Engineer: The target is a polymerase beta nucleotidyltransferase domain-containing protein from Gammaproteobacteria.

Target sequence: MISVYGYGSYFKGSSQYKDIDILITHISTDYNSCLEVIALKKSIVNEIEGADVTILSCVAESEFNFIQQSRAILLSEFLQNTNNRILTELFDKVRGYKNITRHLNGTKTVG

Starting nanobody, numbered sequentially: DVQLQASGGGSVQAGGSLRLSCVASQNILTFEAMGWYRQVPGSQRERVALIAGKLINYAGSVEGRFTISRDNAKNSIYLQMNNLKPEDSAVYYCRAFAGTSYWGQGTQVTVSS

The predicted pose of the binder on its target:
């Protein structure tokens, strides 16, 4: 299972954000699972301007405890393989936060 | 085989500062995360600080006093320890995550009251 989280000021509705902060977590650490996670990161970086993507295994995250401490929000889950429909829904969800925040201010903050 | 070499330990009085270094035998960009743990005799190793990309996490007992940093050109992470207290006395270990964990041999920190 691969999970995608949003954290940081962008997902908290701030008009003054530097990056769009994304965390990918994955349970399996086998070779094929790692390739799939790297490909997902590339897809997000290509589709979401200003995305800053970190990848952690669930083992490393359990030591990091970042999801809880940052109050990261779950954006998407991929149970078996990445799926173009789920990817499109993820990108639309991420972009939805930008519209809410930037529409009112009419500005884009670059870090 | 990944090797991590921690250094910079020593003895200081309470309120003092130390800077720990951990040098990896390979490019640290290949690790998903790195960090510092500490252990007193008879206890389990406890997390002190972790770094992964721009993500940083501190134990509550050291937050505001300790700073973890990374220098990719030197394949190193650091722990700047300020306002040291006697309860910070421990062996400090460097750890790297890369599917499995790798540990350094540790460096002793002793803080006198």
């Amino acid at each position: 299972m691969i999970s995608v989280y949003g954290y940081g000021s962008y997902f908290k509705g701030s008009s003054q954000y530097k990056d769009i902060d994304i965390l990918i977590t994955h349970i399996s650490t086998d070779y094929n699972s790692c390739l799939e996670v790297i490909a997902l990161k590339k897809s997000i970086v290509n589709e979401i301007e200003g995305a800053d993507v970190t990848i952690l295994s669930c083992v490393a995250e359990s030591e990091f405890n970042f999801i809880q401490q940052s109050r990261a929000i779950l954006l998407s889950e991929f149970l078996q393989n990445t799926n173009n429909r789920i990817l499109t829904e993820l990108f639309d969800k991420v972009r939805g936060y930008k519209n809410i925040t930037r529409h009112l201010n009419g500005t884009k903050t670059v870090g | 085989d990944v090797q991590l070499q921690a250094s910079g330990g020593g003895s200081v009085q309470a309120g003092g500062s130390l800077r720990l270094s951990c040098v990896a035998s390979q490019n640290i960009l290949t690790f998903e995360a790195m960090g510092w743990y500490r252990q007193v005799p008879g206890s389990q190793r406890e997390r002190v600080a972790l770094i992964a990309g721009k993500l940083i996490n501190y134990a509550g007992s050291v937050e505001g006093r300790f700073t973890i940093s990374r220098d990719n050109a030197k394949n190193s992470i650091y722990l700047q320890m300020n306002n040291l207290k006697p309860e910070d006395s421990a062996v400090y270990y460097c750890r790297a995550f890369a599917g499995t964990s790798y540990w350094g041999q540790g460096t002793q920190v002793t803080v006198s009251s």

Analyst: All structures and binding effects here are computed predictions, not experimental findings.

Engineer: What does the nanobody mutation L55I, in CDR2, do to the interaction?

Analyst: It is predicted to tighten it. Isoleucine keeps leucine's contacts with target Y7, T54, F64 and F66 and adds L23, while binder A33 now meets target F64. The different branching probably fits this largely hydrophobic patch better. This variant becomes the working design.

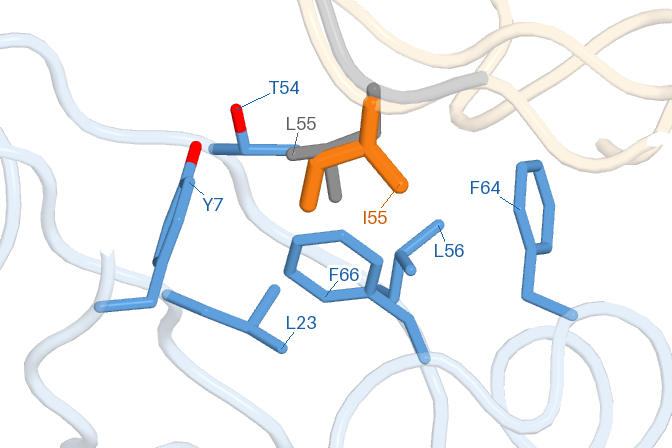
L55I beside target Y7, L23, T54, L56, F64 and F66, with the old side chain gray, the new one orange and target residues blue. These views use one predicted model apiece and draw its polar contacts as dashes; the text counts only contacts that most of the models share.

Engineer: Is binding preserved, improved or reduced following I55H?

Analyst: Roughly preserved, in the model. Histidine still touches target Y7, F64 and F66 and adds a hydrogen bond to Y7, but gives up L23 and T54. Binder E32 also rearranges its contacts. Gains and losses seem to cancel, so isoleucine stays.

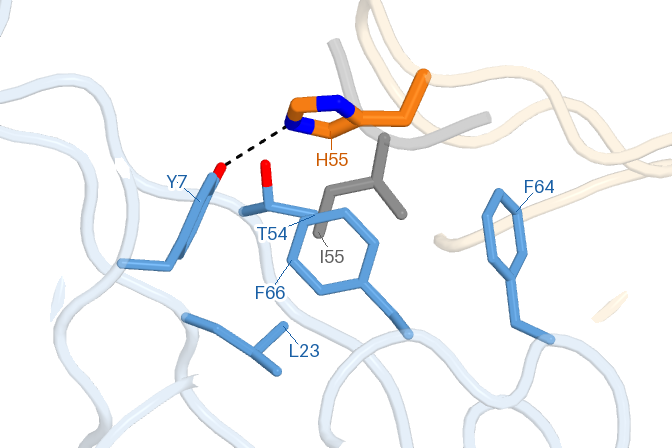
I55H with target Y7, L23, T54, F64 and F66.

Engineer: Briefly: A52F, also in CDR2, and binding?

Analyst: It severely impairs predicted binding. Alanine sits against target L56 and F64, whereas phenylalanine meets L56 and F66. Framework residues Y37 and R47 lose their hydrogen bonds to target E63, and binder L50 loses touch with it too. The ring probably needs more room than this spot offers.

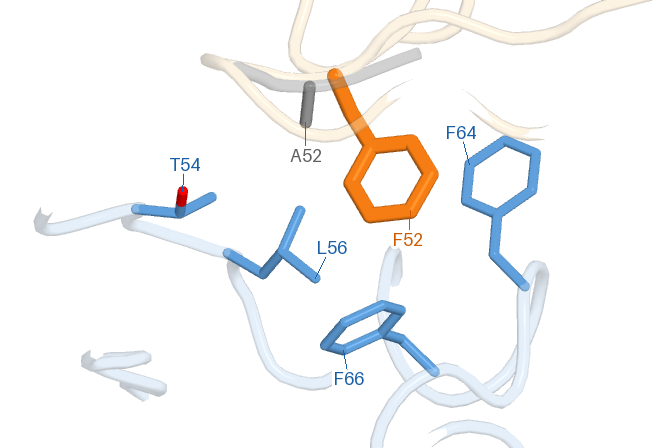
A52F with target T54, L56, F64 and F66.

Engineer: Would you keep or drop the F97Y variant, in CDR3?

Analyst: Drop it; predicted binding suffers badly. Phenylalanine rests against target A60 and E63. With tyrosine the model finds no reliable arrangement of the complex, so the contacts cannot tell us why one added hydroxyl costs so much.

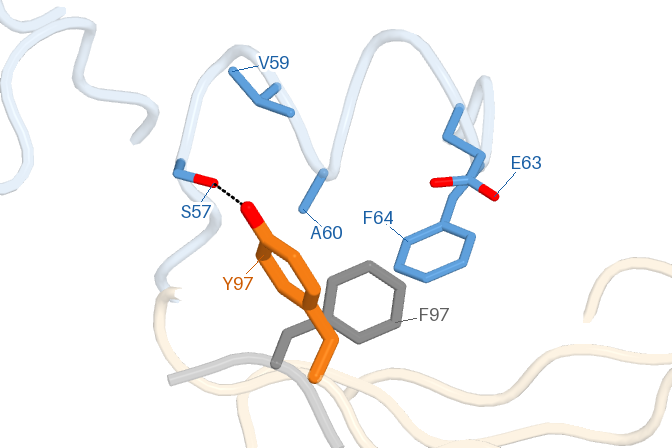
F97Y with target S57, V59, A60, E63 and F64.

Engineer: Does A33I, in CDR1, weaken binding?

Analyst: Yes, the predicted loss is large. Isoleucine keeps alanine's contact with target F64 and reaches A60, but binder Y37, R47 and L50 all lose their hold on target E63. The extra bulk may prop the two surfaces apart.

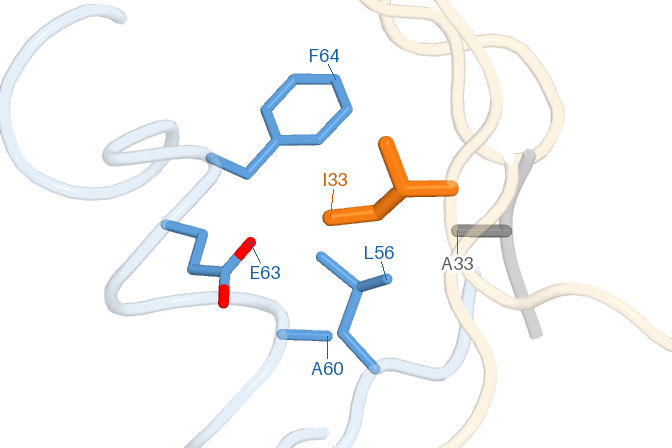
A33I with target L56, A60, E63 and F64.

Engineer: Is complex formation favoured or disfavoured by L50V, in CDR2?

Analyst: Disfavoured, by prediction. Leucine spans target E63 and F64, while the shorter valine touches F64 and F66. Binder Y37 loses its hydrogen bond to E63, and binder A52 and I55 come away from F64. Leucine's reach seems to help seat its neighbours.

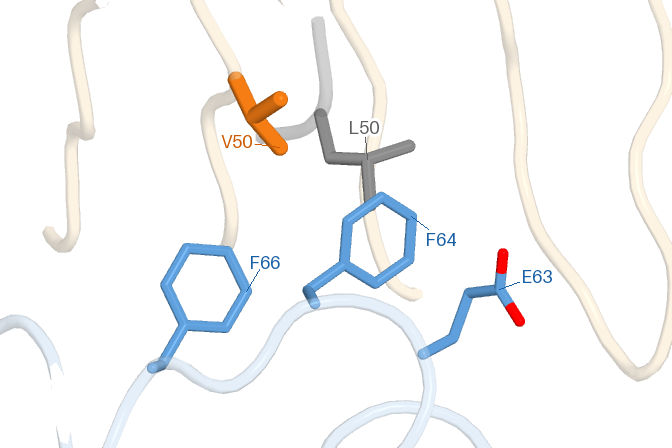
L50V with target E63, F64 and F66.

Engineer: What does A52Y do to the interaction?

Analyst: It loosens the modelled interaction greatly. Like phenylalanine, tyrosine keeps target L56, trades F64 for F66, and costs binder Y37, R47 and L50 their contacts with target E63. The shared pattern points to ring size as the trouble.

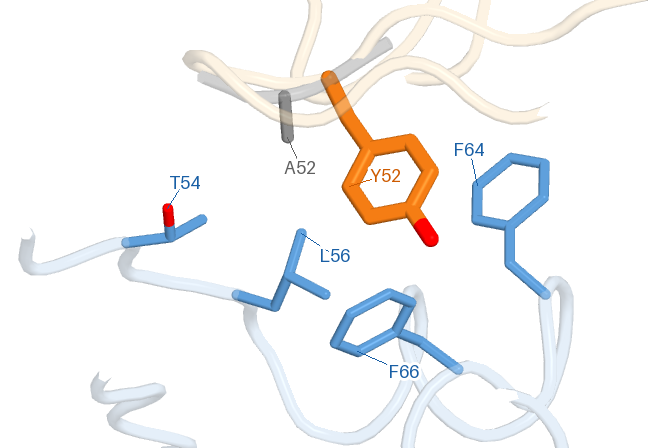
A52Y with target T54, L56, F64 and F66.

Engineer: Following E32M in CDR1, is binding preserved, improved or reduced?

Analyst: Improved, according to the prediction. Glutamate hydrogen-bonds to the side chain and backbone of target S57 and touches A60, yet methionine makes no lasting contact, so the contacts don't explain the gain. Possibly those bonds never repay the cost of partly burying a charge. M32 joins I55 in the working design.

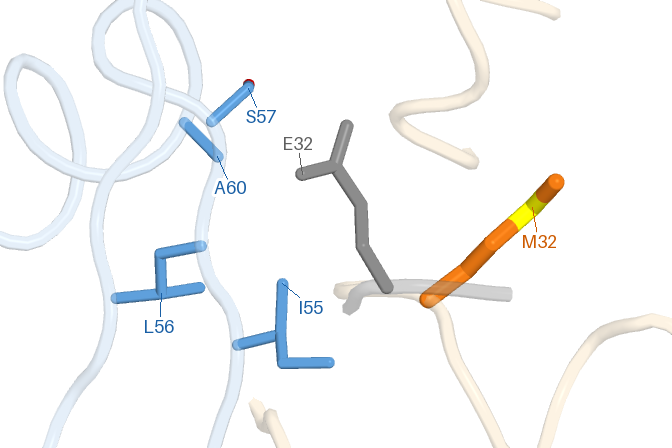
E32M with target I55, L56, S57 and A60.

Engineer: And A33L, what is its effect on binding?

Analyst: A heavy predicted impairment. Alanine lies against target F64, but leucine yields no dependable model of the complex. That fits the crowding suspected with isoleucine, though there are no new contacts to confirm it.

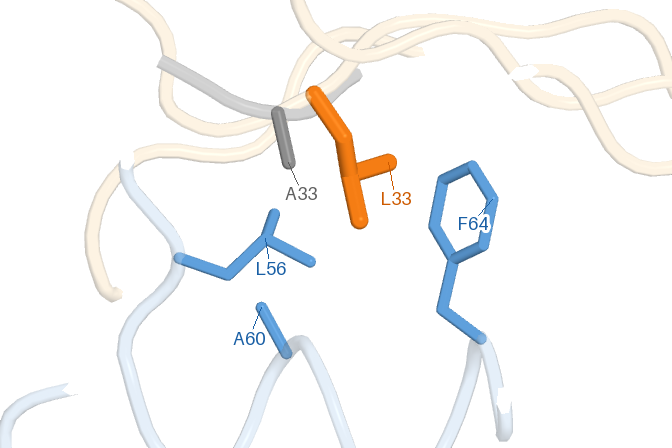
A33L with target L56, A60 and F64.

Engineer: Keep or drop A33F?

Analyst: Drop it; binding is expected to fall sharply. Phenylalanine adds target A60 and E63 to the F64 contact, but binder Y37 and L50 lose E63, and binder A52 loses target L56. A residue can touch more of the target while apparently dislodging its neighbours.

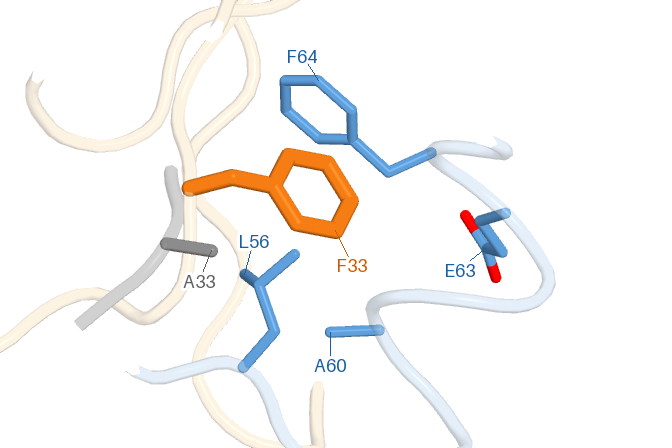
A33F with target L56, A60, E63 and F64.

Engineer: With M32 now in place, does A52Y weaken binding?

Analyst: Yes, drastically in the prediction. Where alanine fits against target L56 and F64, tyrosine now gives no trustworthy bound structure. The mutation in CDR1 does not appear to make room for a ring here.

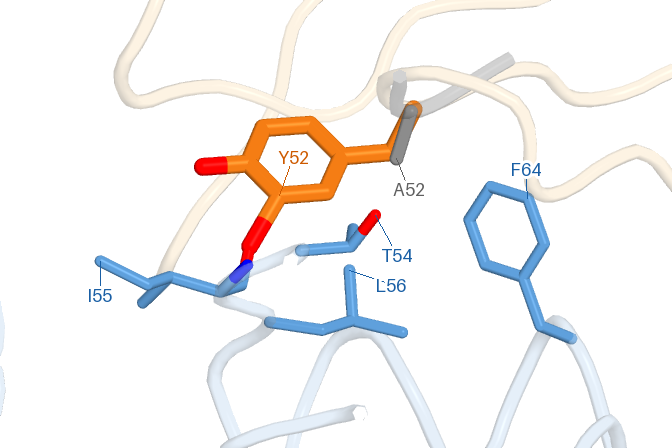
A52Y in the M32 background, with target T54, I55, L56 and F64.

Engineer: Does N57R, in CDR2, favour or disfavour the complex?

Analyst: It favours the modelled complex. Asparagine hydrogen-bonds to the backbone of target F64. Arginine bonds to the backbone of E63 instead and lies against F64, and binder A98 gains a backbone hydrogen bond to target S57. A long side chain with a polar tip plausibly serves for both packing and bonding. R57 enters the working design.

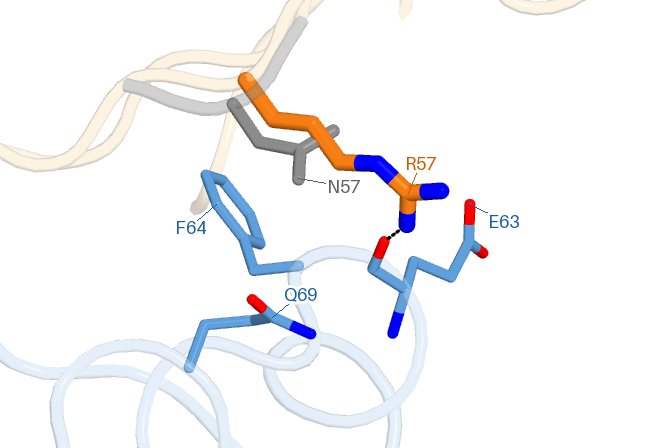
N57R with target E63, F64 and Q69.

Engineer: Say what R95P, in CDR3, does to the interaction.

Analyst: It is computed to loosen it considerably. Arginine forms a salt bridge with target E63, while proline has no stable contact. The nanobody shifts, binder R57 and F97 also lose E63, and CDR1 gains contacts around target C34 and I38. The missing charge is a likely cause, though proline may also distort the backbone.

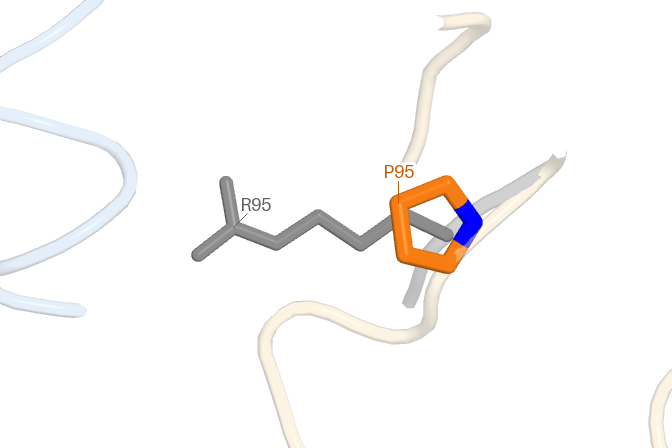
R95P, with the previous binder overlaid on the variant's pose and no target residue near enough to draw.

Engineer: Does I55E leave binding preserved, improved or reduced?

Analyst: Much reduced, the model says. Glutamate hydrogen-bonds to target Y7 and still touches F66, but loses T54 and F64. Binder R57 and A98 also lose their bonds to target E63 and S57. Histidine bonds to Y7 too and is tolerated, so glutamate's charge or the lost F64 contact is the likelier problem.

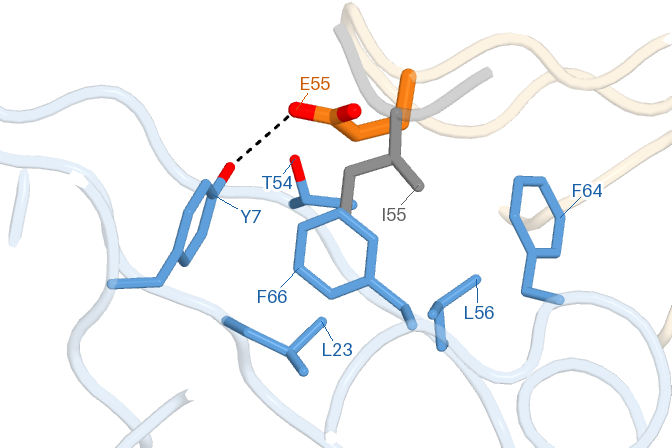
I55E with target Y7, L23, T54, L56, F64 and F66.

Engineer: In short, how does A98L in CDR3 affect binding?

Analyst: It impairs predicted binding. Alanine's backbone hydrogen bond to target S57 gives way to a leucine contact with C34, and binder I55 loses target Y7. The smaller residue probably lets the loop approach closely enough to bond.

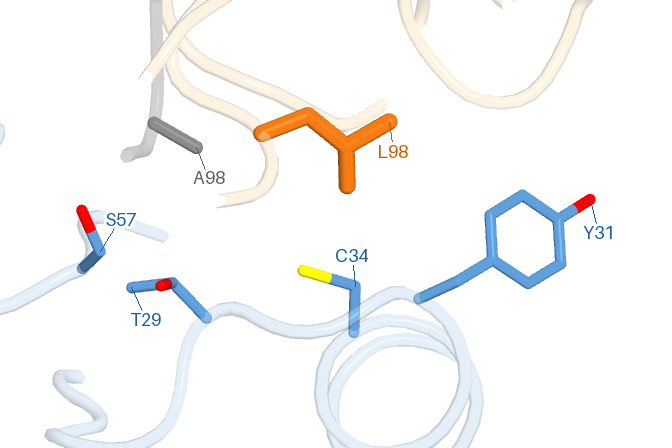
A98L with target T29, Y31, C34 and S57.

Engineer: Would you keep F97Q or drop it?

Analyst: Drop it; modelled binding is far weaker. Phenylalanine sits against target A60 and E63, whereas glutamine only grazes them and V59. Binder I55 loses target Y7, and R57 its bond to target E63. Together with tyrosine, this suggests the site prefers a wholly nonpolar ring.

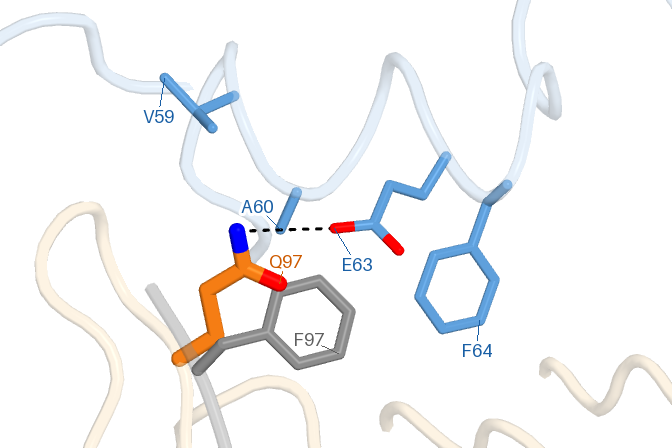
F97Q with target V59, A60, E63 and F64.

Engineer: Does I55T weaken binding?

Analyst: Yes, the computed drop is steep. Threonine retains target F64 and F66 but loses Y7 and T54. The nanobody shifts, breaking binder K54's salt bridge with target D21 and R57's bond to target E63. Threonine branches like isoleucine but is smaller and more polar, so it probably underfills the patch.

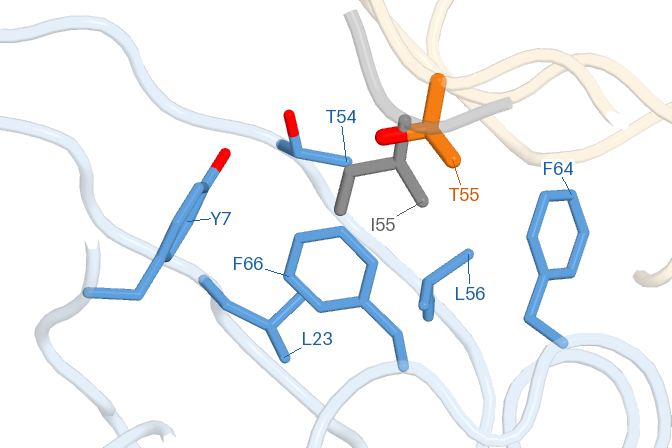
I55T with target Y7, L23, T54, L56, F64 and F66.

Engineer: Which design is best overall?

Analyst: The one carrying L55I, E32M and N57R. It is predicted to bind far better than the start, with a confidently modelled interface.

Final sequence: DVQLQASGGGSVQAGGSLRLSCVASQNILTFMAMGWYRQVPGSQRERVALIAGKIIRYAGSVEGRFTISRDNAKNSIYLQMNNLKPEDSAVYYCRAFAGTSYWGQGTQVTVSS

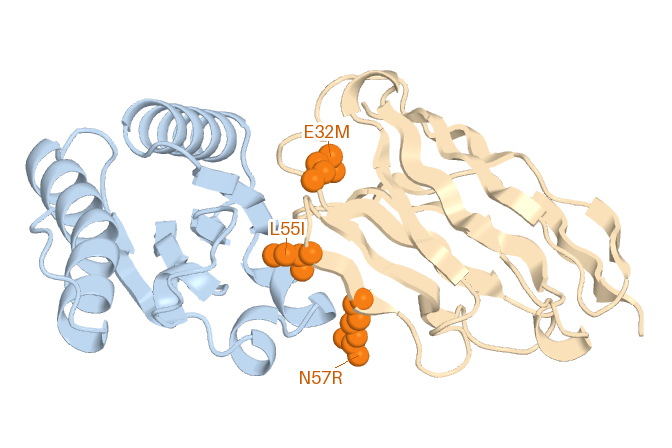
The final complex, with the target pale blue, the binder pale orange and side chains that differ from the start as orange spheres.

Engineer: What does this target want from a binder?

Analyst: The predictions favour a close fit around target E63 and F64. Binder R47 and R95 form salt bridges with E63, Y37 hydrogen-bonds to it, and R57 bonds to its backbone. Leucine at 50 and phenylalanine at 97 provide the surrounding packing, and losing contacts with E63 accompanies many of the weaker variants.

At binder position 55, they favour isoleucine against target Y7, T54, F64 and F66, with histidine about level. Binder K54 pairs with target D19, D21 and D52, and binder F31 lies against target C34, I38 and I55, although no variant tests either position.

They also favour alanine at binder positions 33, 52 and 98, and methionine over glutamate at 32. The things to avoid are bulk at those alanines, valine at 50, glutamate or threonine at 55, proline at 95, and tyrosine or glutamine at 97.